Antibody changes against DNA distortion polypeptide 3

A phenylalanine, one residue from the end of the chain, marks this site on DNA distortion polypeptide 3 from Gammaproteobacteria. The binder is an antibody Fv, numbered sequentially along VH and VL. Structures and outcomes alike are computed, with no assay behind them.

Target: MKYLVKEFINEKYSKAVNILKDNLKEHYHVFYGVRLSEILFPTSEYGTDAFFKEFELINSVILPLVIFDFIDRKPIMVIGFEEVPGIDSLIDSGMEVVFLDGLSDLLLVEKLMPLFD

Starting design: VH: EVQLLESGGGVVQPGGSLRLSCAASGFTSGLRNMNWVRQAPGRGLEWVSAITGSGGSTYYADSVKGRFTISRDNSKNTLYLQMNSLRAEDTAVYYCAKKVLSLDPDGKVILAVYWGQGTLVTVSS VL: DIVMTQSPLSLPVTPGEPASISCRSSQSRDPDVELSLVDWYLQKPGQSPQLLIYLVSNRASGVPDRFSGSGSGTDFTLKISRVEAEDVGVYYCMQTLERPRTFGQGTRLEIK

Q: VH Leu111, in CDR-H3, has no steady target contact. Does Leu111 to Trp enhance predicted binding?

A: Yes, predicted binding improves, and this becomes the running best. Trp packs against target Leu107 and Phe116 and hydrogen-bonds to the Leu107 backbone. Its large ring probably reaches a hydrophobic patch that Leu cannot, outweighing packing lost at VH Leu103 and Val109.

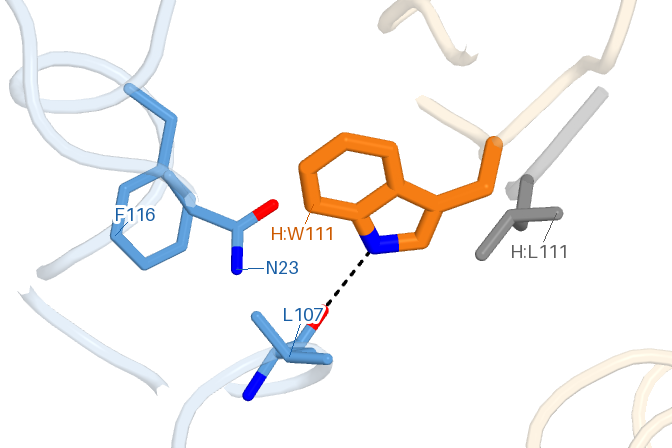
VH Leu111 to Trp, with the old side chain gray, the new orange, and target Asn23, Leu107 and Phe116 blue. In every panel, a dashed line is a polar contact in that particular model; the description keeps to bonds found in a majority of the models.

Q: VL Glu34 grazes target Leu103, and VL Leu97 rests against target Lys15. Do Glu34 to Arg and Leu97 to Phe together loosen the modelled hold?

A: Yes, the modelled hold is far weaker, and both are dropped. No reliable pose emerges. Arg may be repelled by target lysines, or Phe may be too bulky.

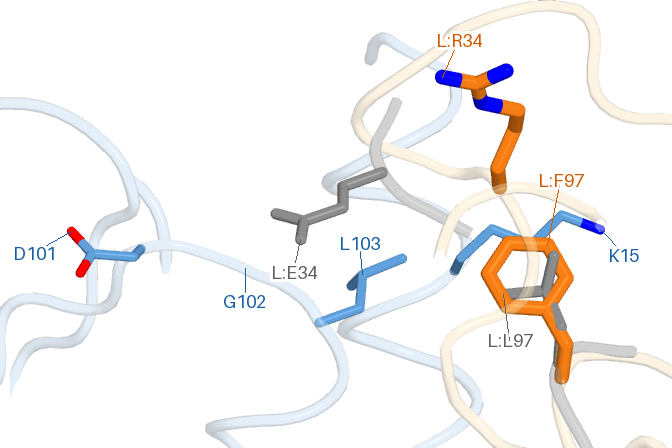
VL Leu97 to Phe and Glu34 to Arg, with target Lys15, Asp101, Gly102 and Leu103.

Q: VH Ser54 brushes target Glu26, while VL Leu97 lies against target Lys15. Ser54 to Thr with Leu97 to Arg would impair predicted recognition. True?

A: True, predicted recognition suffers badly, and the running best stands. The placement is uncertain. Arg beside Lys15 suggests charge repulsion, though Thr may share the blame.

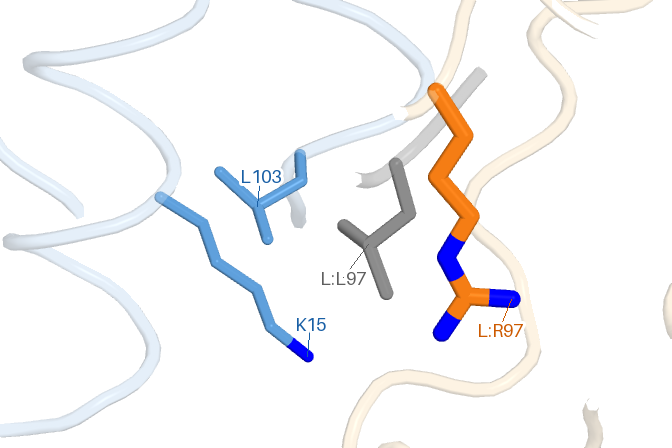
VL Leu97 to Arg, with target Lys15 and Leu103.

Q: VL Leu55, in CDR-L2, packs against target Leu107 and Leu108. Does Leu55 to Lys enhance predicted binding?

A: No, predicted binding falls sharply, so Leu stays. The model finds no trustworthy pose, plausibly because burying a charge against two leucines is costly.

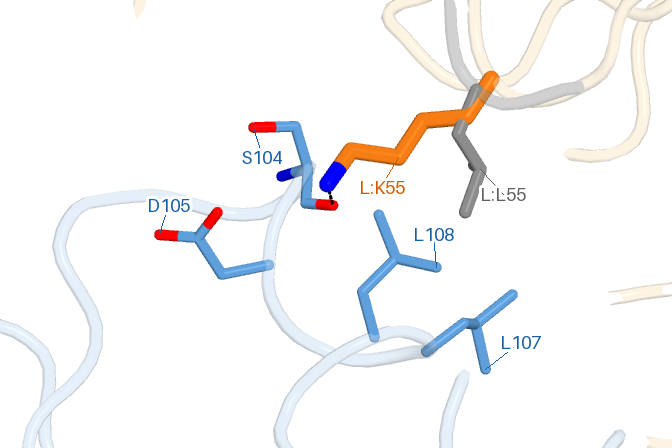
VL Leu55 to Lys, with target Ser104, Asp105, Leu107 and Leu108.

Q: VH Leu101 touches target Phe116, and VL Leu35 has no lasting contact. Does turning both to Pro loosen the modelled hold?

A: No, the modelled hold is firmer, and both join the running best. Pro101 packs against target Met113 and Phe116, while Pro35 still makes no steady contact. VH Asn33 trades the target's Asp22 backbone for that of Asp117, and the VH Gly53 and Gly56 backbones gain hydrogen bonds to target Asp117 and Glu26. VL Glu98 loses its salt bridge to target Lys15. Either proline might help by stiffening its loop.

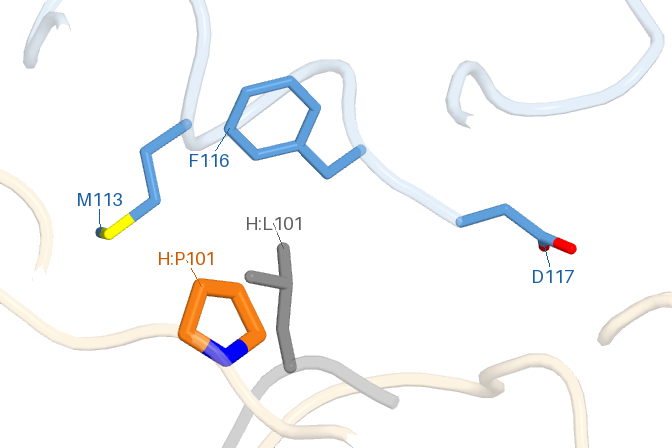
VH Leu101 to Pro, with target Met113, Phe116 and Asp117.

Q: The VH Gly56 backbone bonds to target Glu26, and VH Pro101 sits against target Met113 and Phe116. Gly56 to Pro with Pro101 to Leu would impair predicted recognition. True?

A: True, predicted recognition declines, and neither is kept. The pose shifts, Pro56 has no steady contact, and Leu101 retains only Phe116. Proline lacks a backbone NH, which could explain the lost bond, but the two effects cannot be separated.

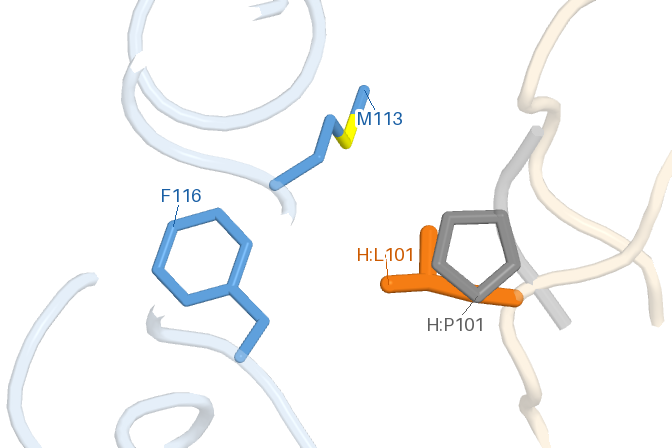
VH Pro101 to Leu, with target Met113 and Phe116.

Q: VH Ser54 now hydrogen-bonds to target Glu26, and VL Leu97 meets target Ile19. Do Ser54 to Asn and Leu97 to Met enhance predicted binding?

A: No, predicted binding is about the same, and the running best stands. Asn touches Glu26 without the bond, while Met reaches target Lys15 and Ile19. Flexible, uncharged Met seems a fair substitute, though a gain could be masking a loss.

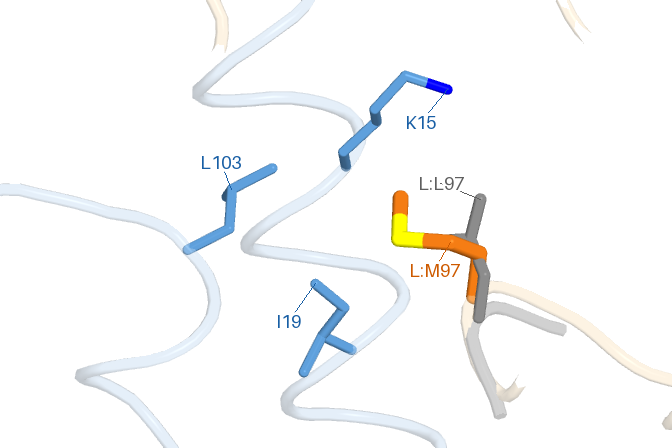
VL Leu97 to Met, with target Lys15, Ile19 and Leu103.

Q: VH Gly53, in CDR-H2, bonds through its backbone to target Asp117. Does Gly53 to Val loosen the modelled hold?

A: Yes, the modelled hold is much weaker, so Gly stays. Val lies against target Glu26 instead, and the hydrogen bonds from VH Asn33 and Gly56 also vanish. A side chain here probably crowds the loop away from its partners.

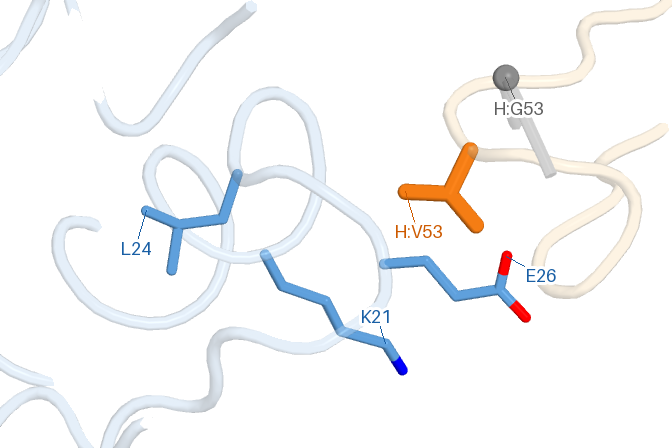
VH Gly53 to Val, with the old binder laid onto the new pose, beside target Lys21, Leu24 and Glu26.

Q: VH Val109 shares a backbone hydrogen bond with target Leu108 and packs against target Leu108, Val109, Met113 and Phe116. Val109 to Ala would impair predicted recognition. True?

A: True, predicted recognition drops, and Val stays. Ala keeps only the packing on Leu108 and Met113, and the nearby VH Asn33 and Gly53 bonds to target Asp117 go. A lone methyl group likely underfills this hydrophobic patch.

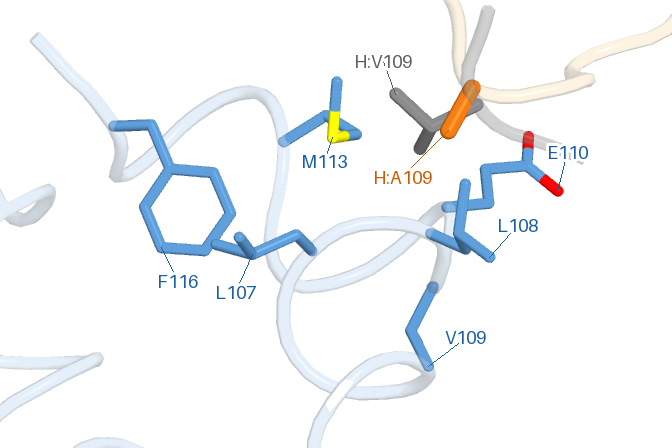
VH Val109 to Ala, with target Leu107, Leu108, Val109, Glu110, Met113 and Phe116.

Q: VH Thr52 hydrogen-bonds to target Glu26, and VH Trp111 engages target Leu107 and Phe116. Do Thr52 to His and Trp111 to Ile enhance predicted binding?

A: No, predicted binding is far poorer, and both are dropped. His bonds to target Asp117 instead, and Ile, like the original Leu, has no steady contact. Losing the ring probably matters, but His may hurt too.

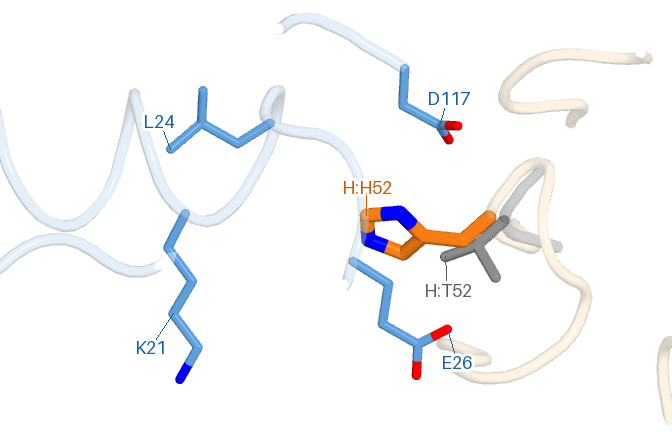
VH Thr52 to His, with target Lys21, Leu24, Glu26 and Asp117.

Q: VL Asp30 only skims target Glu11. Does Asp30 to Asn loosen the modelled hold?

A: No, the modelled hold is essentially unaffected, and Asp stays. Asn is equally peripheral, so there is probably little repulsion to relieve.

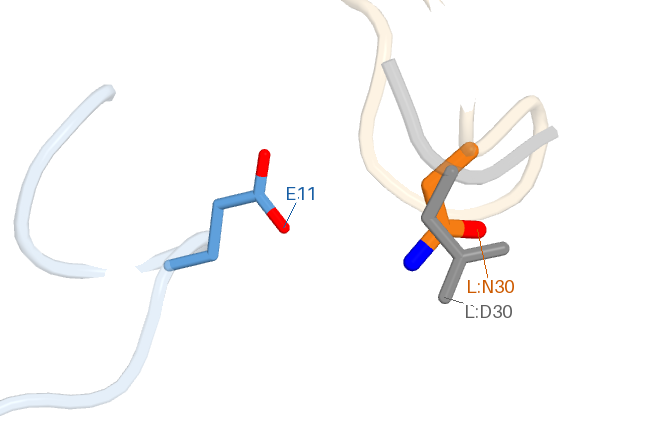
VL Asp30 to Asn, with target Glu11.

Q: VH Gly53 has its backbone bond to target Asp117. Gly53 to Leu would impair predicted recognition. True?

A: True, predicted recognition is severely impaired, and Gly stays. Leu merely grazes target Leu24, while VH Arg32 and Gly56 lose hydrogen bonds to the target's Phe116 backbone and Glu26. As with Val, bulk seems to disrupt the surrounding network.

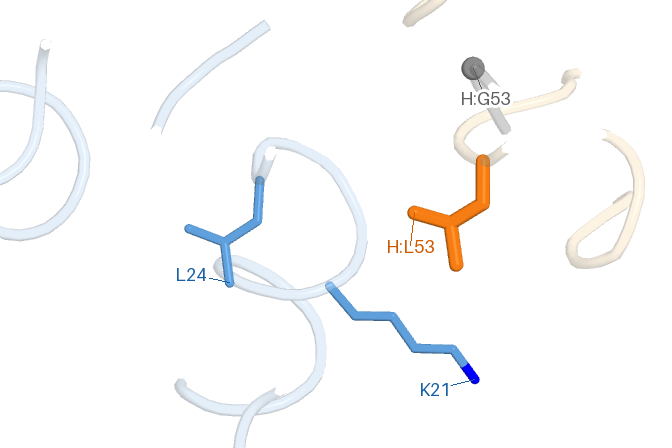
VH Gly53 to Leu, with the old binder laid onto the new pose, beside target Lys21 and Leu24.

Q: VL Gln27 hardly reaches target Lys15. Does Gln27 to Gly enhance predicted binding?

A: No, predicted binding barely moves, and Gln stays. Gly has no steady contact, suggesting that the original touch contributes little.

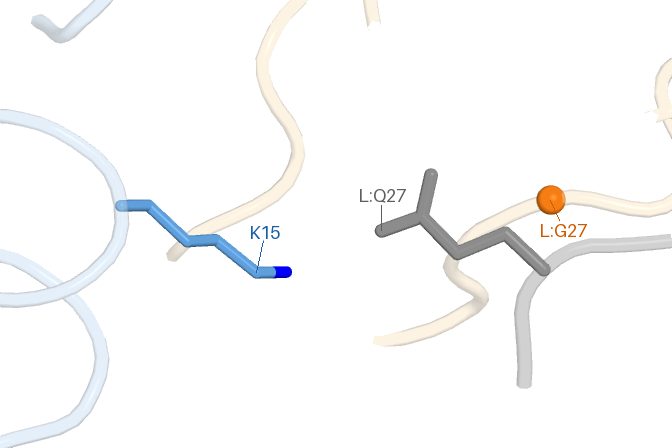
VL Gln27 to Gly, with target Lys15.

Q: VH Lys108 leans on target Leu108. Does Lys108 to Tyr loosen the modelled hold?

A: No, the modelled hold is much the same, and Lys stays. Tyr only brushes Leu108, so this packing appears dispensable.

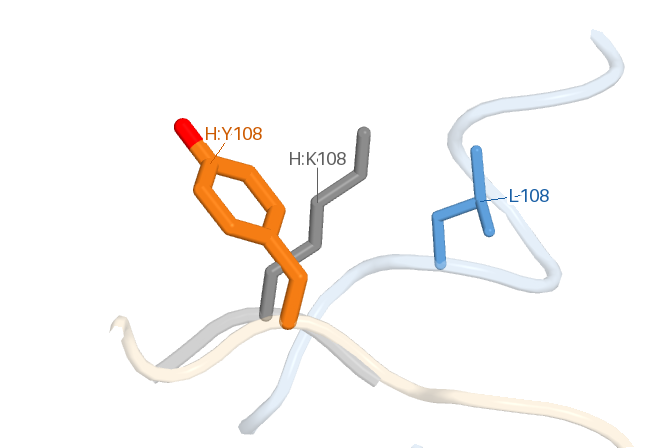
VH Lys108 to Tyr, with target Leu108.

The overall best carries VH Leu111 to Trp, VH Leu101 to Pro and VL Leu35 to Pro. It is predicted to bind far better than the start, with moderate confidence in its interface.

Final design: VH: EVQLLESGGGVVQPGGSLRLSCAASGFTSGLRNMNWVRQAPGRGLEWVSAITGSGGSTYYADSVKGRFTISRDNSKNTLYLQMNSLRAEDTAVYYCAKKVPSLDPDGKVIWAVYWGQGTLVTVSS VL: DIVMTQSPLSLPVTPGEPASISCRSSQSRDPDVEPSLVDWYLQKPGQSPQLLIYLVSNRASGVPDRFSGSGSGTDFTLKISRVEAEDVGVYYCMQTLERPRTFGQGTRLEIK

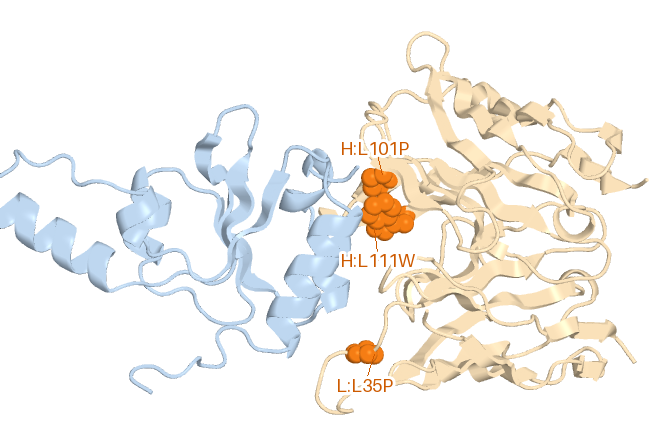
The final complex, with the target pale blue, the binder pale orange, and side chains that differ from the start as orange spheres.

The predictions favor hydrophobic cover for target Leu107, Leu108, Met113 and Phe116: a large ring at VH 111, Val over Ala at VH 109, and Leu at VL 55. They favor the prolines at VH 101 and VL 35 as a pair. Target Glu26 and Asp117 suit close hydrogen bonding from small CDR-H2 residues, especially VH Gly53.

In the final model, VL Glu34 pairs with target Lys12 and VL Arg101 with target Asp22, though neither is tested alone. Leu or Met at VL 97 appears to suit target Ile19. The predictions argue against bulk at VH 53, Lys at VL 55 and, more tentatively, Arg near the target's lysines.